Mutating a minibinder against a Haloarcula Pcc1-like subunit

The target was the KEOPS complex Pcc1-like subunit from Haloarcula, or possibly one domain of it.

Target sequence: MTAPHQTHLTAEYDSAAQARAIERSIRPEIDDIEGDRTTARLGRDGQRVELTVAATDLVALRAGINTWLTLRGVAEDALVGRK

Starting binder: NSYEVSVFRFPLPSLEGGIRGLTIEFIAPEFTEEVLEFMLDQVREMLRDVKREEARLAREGRANRKAFREDLRSLREAIEELERMLEEVRRRKQ

Predicted complex (target, then binder):
């Protein structure tokens, strides 16, 4: 599979503990996103949560990016106790 | 080729300890018309999300006008740059 379209997303938090909590919230969902058209790699470096989405086409790339943005938003809301 | 956009929706009164920045970097072998349209759509969506969040927090009396102003400026500048790049690619195809 050739996946020429990539997007690298980085979210930086105030502490490594916050970033770790976000990573833990998102990781189970990222594994469910991967498929024939999409590869996703989630990582954390200190206060930064990093995601790379690679896809064979732009439709798949858009879906991966939008899913990640949604999951990140939900995780962040849960972290601060808001709803 | 790569193109990067950063936003900083911080501090928000209730989210000051949340996120300090979000960076999105688009990577492709070539920024074709299709790729640029995709990138522009994504950045426009980010702009709408920032405006929606600002409006929500403003209703709660919690909007951080300075931080939102900076994010809106950054996103608007990115949109203008991407629009210019898209126009150039379209011109070359004609």
């Amino acid at each position: 599979m050739t996946a020429p379209h990539q997007t690298h997303l980085t979210a930086e938090y105030d502490s490594a503990a916050q970033a770790r909590a976000i990573e833990r919230s998102i990781r189970p969902e990222i594994d469910d996103i991967e498929g024939d058209r999409t590869t996703a790699r989630l990582g954390r470096d200190g206060q930064r949560v990093e995601l790379t989405v690679a896809a064979t086409d732009l439709v798949a790339l858009r879906a991966g990016i939008n899913t990640w943005l949604t999951l990140r938003g939900v995780a962040e809301d849960a972290l601060v106790g808001r709803k | 080729n790569s193109y990067e956009v950063s936003v900083f929706r911080f501090p928000l009164p209730s989210l000051e300890g949340g996120i300090r920045g979000l960076t999105i970097e688009f990577i492709a072998p070539e920024f074709t018309e299709e790729v640029l349209e995709f990138m522009l759509d994504q950045v426009r969506e980010m702009l709408r999300d920032v405006k929606r969040e600002e409006a929500r927090l403003a209703r709660e009396g919690r909007a951080n006008r300075k931080a939102f102003r900076e994010d809106l400026r950054s996103l608007r500048e990115a949109i203008e740059e991407l629009e210019r790049m898209l126009e150039e690619v379209r011109r070359r195809k004609q």

All structures and binding effects described here were predicted by computation, not measured.

1. The first variant was G18->A + I19->Y + P29->R + Q42->M. Binder P29 had rested on target P4, while the other three only grazed the target. The variant came out ahead in the prediction and became the running best. Loop residue Y19 lay against target Y13, Q18, E76 and V80, helical M42 against target R62 and I65, and binder F26 gained contact with target T7. Added nonpolar contact probably outweighed the looser fit at position 29.

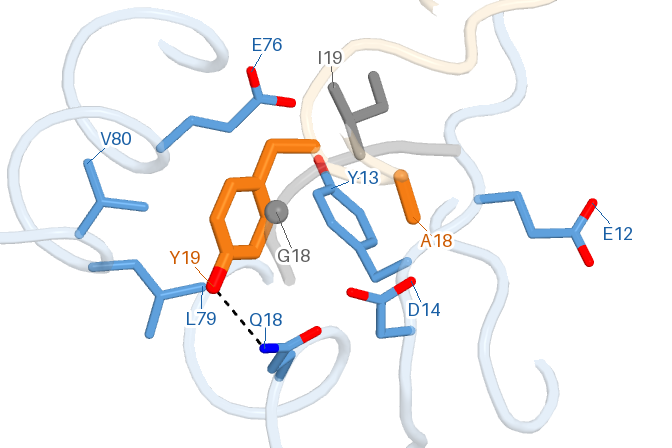
I19->Y and G18->A (old side chains gray, new orange) near target Y13, D14, E76 and V80 (blue). Only one of the repeated predictions is pictured each time, with dashes for its possible hydrogen bonds; the text goes by what most predictions agree on, which may be fewer bonds.

2. In G21->F + L22->V + E45->D, binder strand residue G21 had made a backbone hydrogen bond with target E12, L22 had touched target L9, A11 and R72, and helical E45 had formed a salt bridge with target R62. Predicted affinity was much lower. The hydrogen bond and bridge survived, but V22 reached only target A11, suggesting that valine was too short.

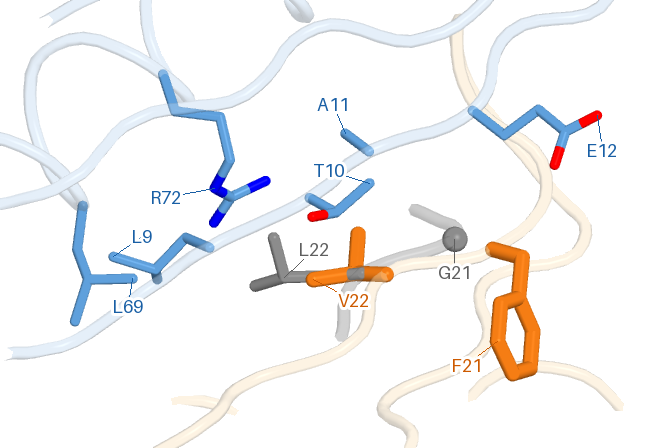
L22->V and G21->F beside target L9, A11, E12 and R72.

3. Next came A18->Q + R20->L + F26->P. Binder A18 had brushed target Y13 and D14, R20 had lacked a steady partner, and F26 had leaned on target T7. By the model, this variant was far less likely to bind, and it could not be placed reliably. Proline, which lacks a backbone amide hydrogen, may have disrupted the binder strand that paired with the target.

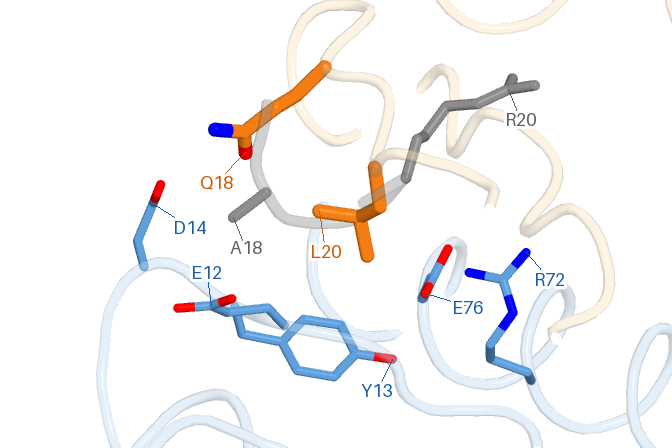
R20->L and A18->Q, overlaid on the earlier pose, near target Y13, D14 and E76.

4. L15->I + A18->P + E25->D altered the binder's loop and strand. L15 had no stable contact, A18 had skimmed target Y13 and D14, and E25 had lain against target H8, their backbones hydrogen-bonded. The combination was predicted to be beneficial and was carried forward in the running best. D25 retained the H8 contacts, and Y19 now met target L69. Binder R20 gained a backbone hydrogen bond to target R72 and a salt bridge with target E76. Proline may have stiffened the loop in a useful shape, though its effect was not isolated.

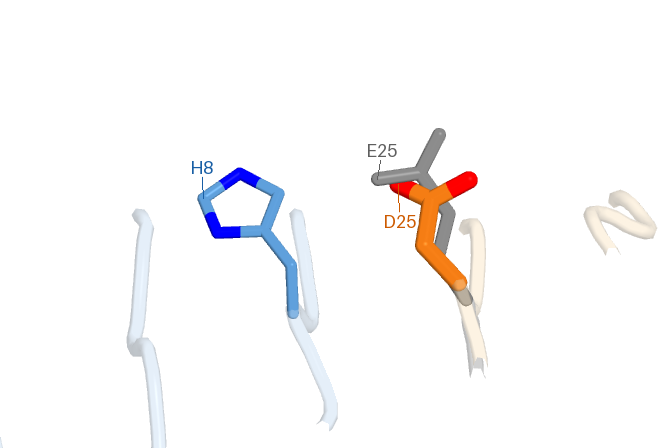
E25->D beside target H8.

5. Before P18->A + G21->Q + E80->R + V89->A, binder P18 had grazed target R72 and G21 had paired with target E12; the other two, in the second helix, had no steady partners. The variant came out far behind in the prediction. Q21 kept the pairing, but Y19 left target L69 and R20 lost its bond to target R72, consistent with a loop shaped by P18, G21 or both.

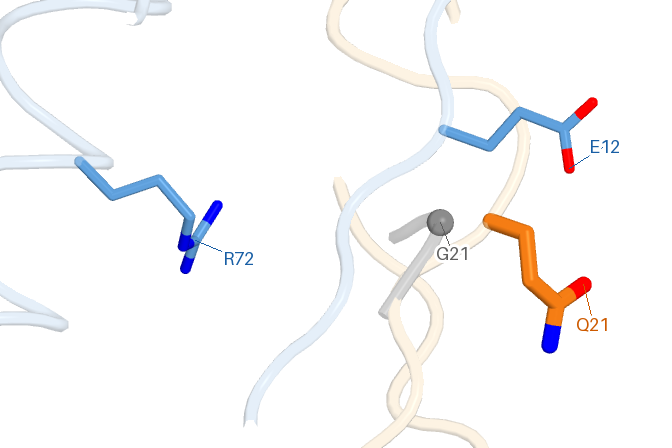
G21->Q near target E12 and R72.

6. L12->E + R20->K + G21->K + D25->E replaced the binder arginine that had engaged target R72, E76 and R82. G21 and D25 had paired with target E12 and H8, while binder L12 had no lasting contact. This was expected to be a weaker binder. K20 formed a salt bridge with target E12 instead. Despite new loop packing, the contacts of Y19, F26 and E45 with target L69, T7 and R62 disappeared, so the rearrangement probably cost more than it gained.

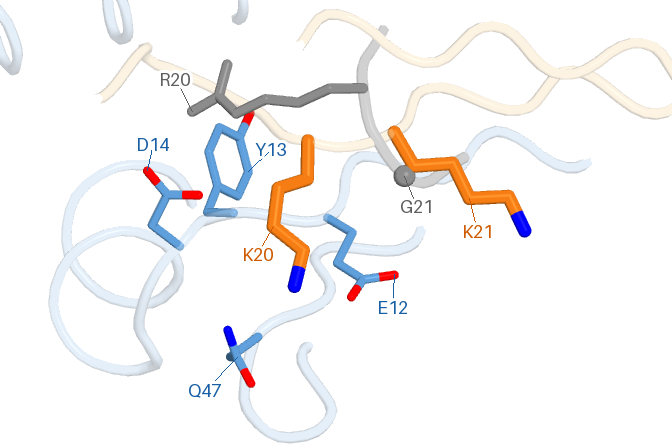
R20->K and G21->K near target E12 and Y13, with the old binder overlaid on the new pose.

7. Of the residues changed in E4->P + R20->K + F68->Y, only R20 had held the target, at R72, E76 and R82. Predicted affinity fell sharply. K20 kept the backbone bond to target R72 but lost the other contacts, and D25 stopped packing against target H8. Lysine may have been a poor substitute for arginine's broad guanidinium group, despite having the same charge.

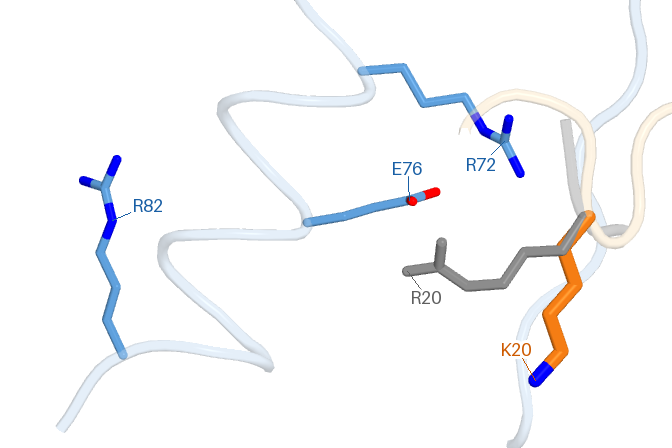
R20->K with target R72, E76 and R82.

8. R20->K + R62->E + E87->R changed the same arginine along with binder R62, which had brushed target K83, and binder E87, which had no regular partner. The set was predicted to be deleterious. K20 retained only the bond to target R72, again pointing to the lost salt bridge with target E76. The drop was smaller than in variant 7, so the accompanying mutations probably mattered too.

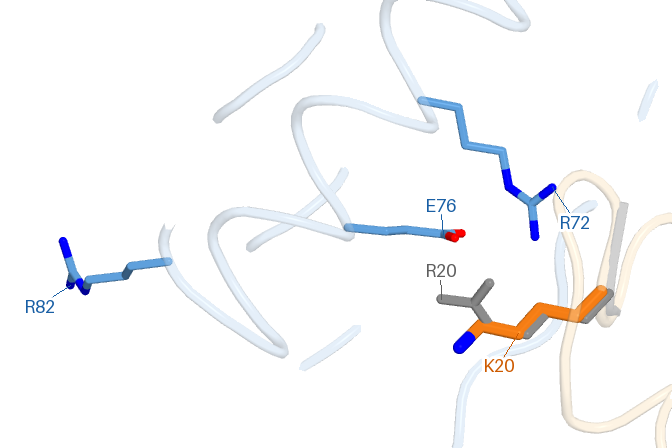
R20->K beside target R72, E76 and R82.

9. In R20->K + G21->K + A63->L, binder R20 had engaged target R72, E76 and R82, G21 had bonded to target E12, and A63 had no steady contact. The model rated binding much less likely. K20 paired with the backbone of target E12, while packing on target L69, H8 and T7 was lost. New contacts, including a salt bridge from binder E16 to target R82, apparently could not compensate.

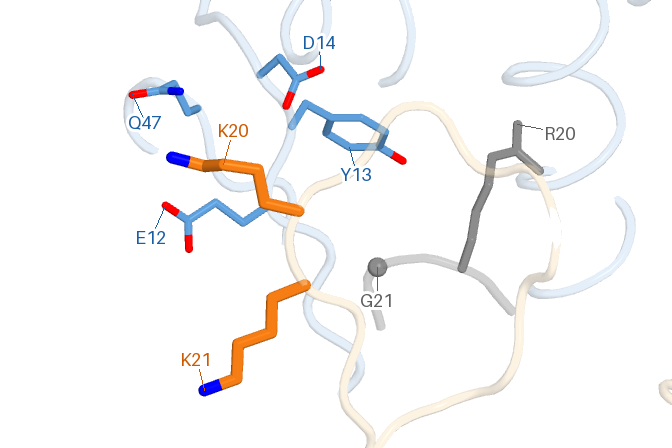
R20->K and G21->K near target E12 and D14, with the old binder superposed on the new pose.

10. Y19->D + T23->S + D25->R + E45->W changed residues that had contacted target L69, T10, H8 and R62, respectively. A much weaker binder was expected. The pose shifted, although S23 and R25 kept their backbone bonds. W45 reached target L69 but could form no salt bridge, and D19 found no steady partner. Losing both the loop's aromatic ring and the helix's acidic group plausibly contributed.

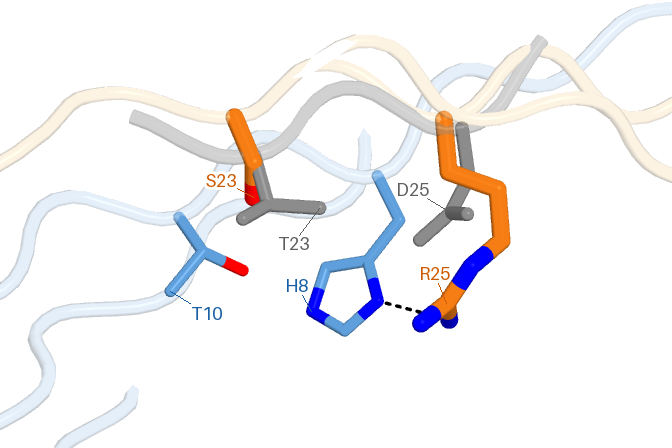
D25->R and T23->S opposite target H8 and T10.

11. With R20->H + F26->T + E34->Y, the affected contacts were those of R20 with target R72, E76 and R82, F26 with target T7, and E34 with target L58. The prediction put the variant far behind. No dependable pose emerged, so contacts could not explain the result.

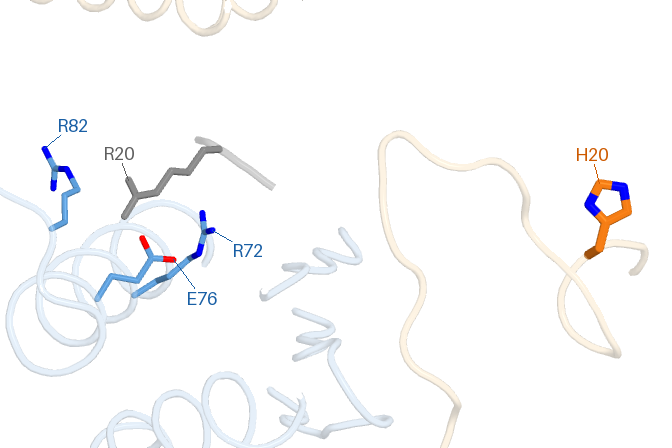
R20->H, overlaid on the earlier pose, near target R72, E76 and R82.

12. Before T23->I + D25->L + E45->Y + R56->Q, binder T23 and D25 had paired with target T10 and H8, E45 had bridged to target R62, and R56 had no stable partner. Predicted affinity was far lower. I23 added packing against target T10, but the salt bridge vanished, as did the bond between G21 and target E12. These polar losses probably exceeded the nonpolar gain.

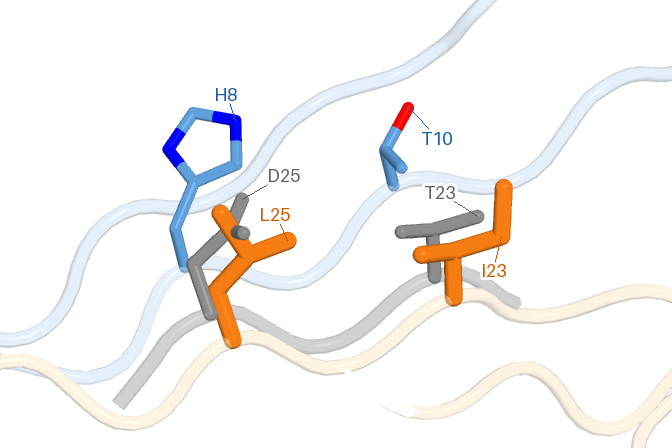
D25->L and T23->I opposite target H8 and T10.

13. P18->Q + R20->Y + I24->Q + I27->V altered two loop residues near target R72 and two strand isoleucines that had rested on target L9 and Q6. Together they were predicted to be strongly deleterious. In a shifted pose, Q24 hydrogen-bonded to target T7, but Y20 merely grazed target E12 and Y19 left target L69. The lost arginine contacts and a polar group beside a target leucine were plausible causes.

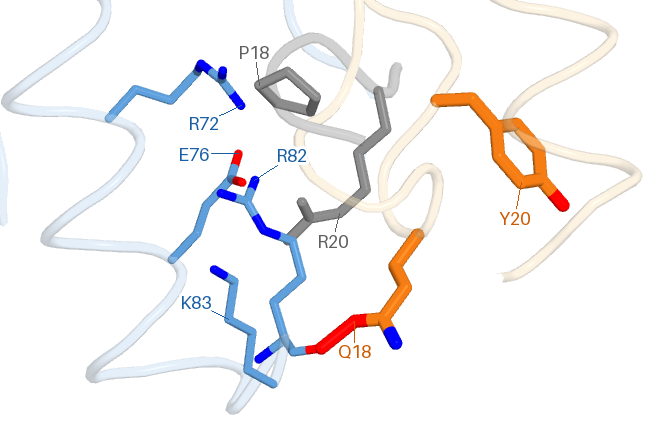
R20->Y and P18->Q near target R72, E76 and R82.

14. In G21->Y + F26->V + E34->I + E45->L, the old residues had met target E12, T7, L58 and R62, respectively. The variant was much less likely to bind, by the model. Y21 lay against target E12 and I34 still touched target L58, but the pose moved, V26 made only glancing contact and L45 had no steady partner. Losing the salt bridges to target R62 and E76 probably hurt.

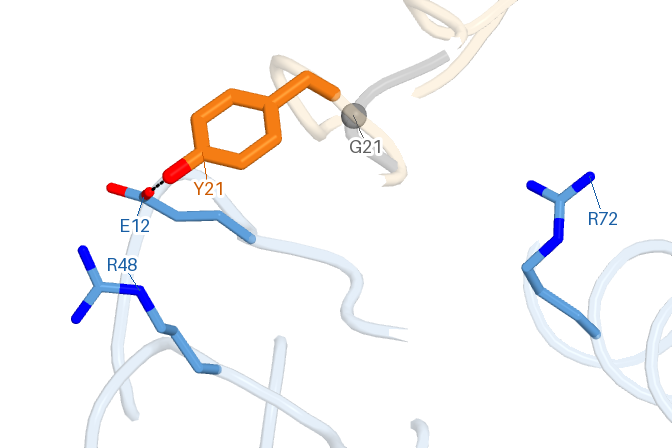
G21->Y near target E12, R48 and R72.

15. R20->P + G21->E + E54->A + K66->R changed the loop arginine facing target R72, E76 and R82, the glycine paired with target E12, and two helical residues without steady contacts. It came out behind in the prediction. P20 nestled against target Y13 and E76, and Y19 moved from target L69 to D14. This packing seemingly fell short of replacing arginine's polar bonds.

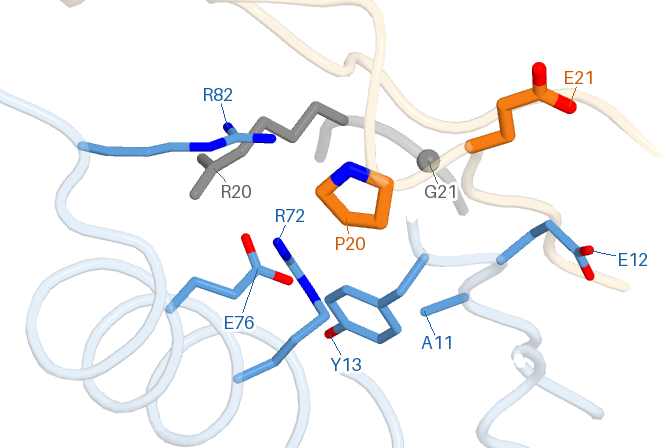
R20->P and G21->E near target E12, Y13 and E76, with the old binder overlaid on the new pose.

16. G21->Y + L22->K + D25->Y lay wholly in the binder strand, where G21 and D25 had paired with target E12 and H8, and L22 had sat against target A11, W68 and R72. Predicted affinity was much lower. The pose shifted, and K22 lost target W68 while taking over R20's salt bridge with target E76. Putting a positive charge into a partly nonpolar site beside target R72 was probably unfavorable.

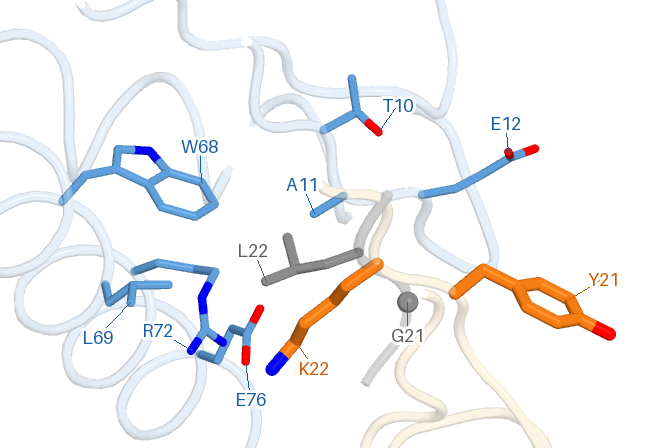
L22->K and G21->Y near target A11, W68, R72 and E76.

The best design overall was variant 4, expected to be a far stronger binder than the start. It carried L15->I + G18->P + I19->Y + E25->D + P29->R + Q42->M.

Final binder: NSYEVSVFRFPLPSIEGPYRGLTIDFIAREFTEEVLEFMLDMVREMLRDVKREEARLAREGRANRKAFREDLRSLREAIEELERMLEEVRRRKQ

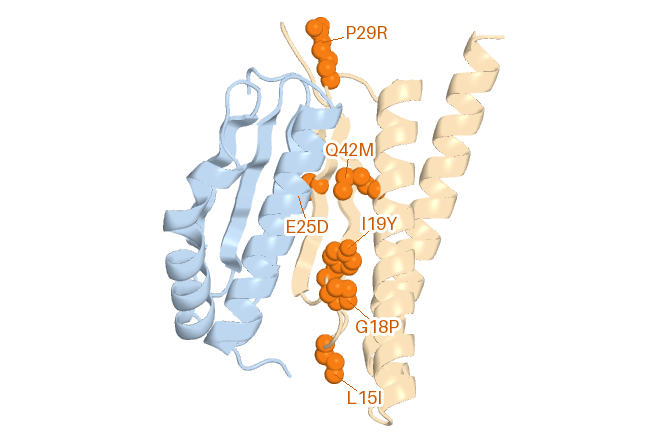
The final complex, with the target pale blue, the binder pale orange and side chains differing from the start as orange spheres.

The predictions favored a binder strand whose positions 21, 23, 25 and 27 paired with the backbone of target E12, T10, H8 and Q6. Between them, sizeable hydrophobic side chains supplied packing: L22 on target A11, W68 and R72, I24 on target L9, and F26 on target T7. In the preceding loop, the favored combination was P18, aromatic Y19 against target L69, and R20 engaging target R72 and E76. On the binder helix, E34 touched target L58, nonpolar F38 and M42 covered target L58, L61, R62 and I65, and acidic D41 and E45 bridged to target R62.

The predictions disfavored variants that replaced binder R20, even with lysine, enlarged G21, shortened or charged L22, or gave up the ring of F26 or the charge of E45. Because mutations always came in groups, each of these preferences remained an inference.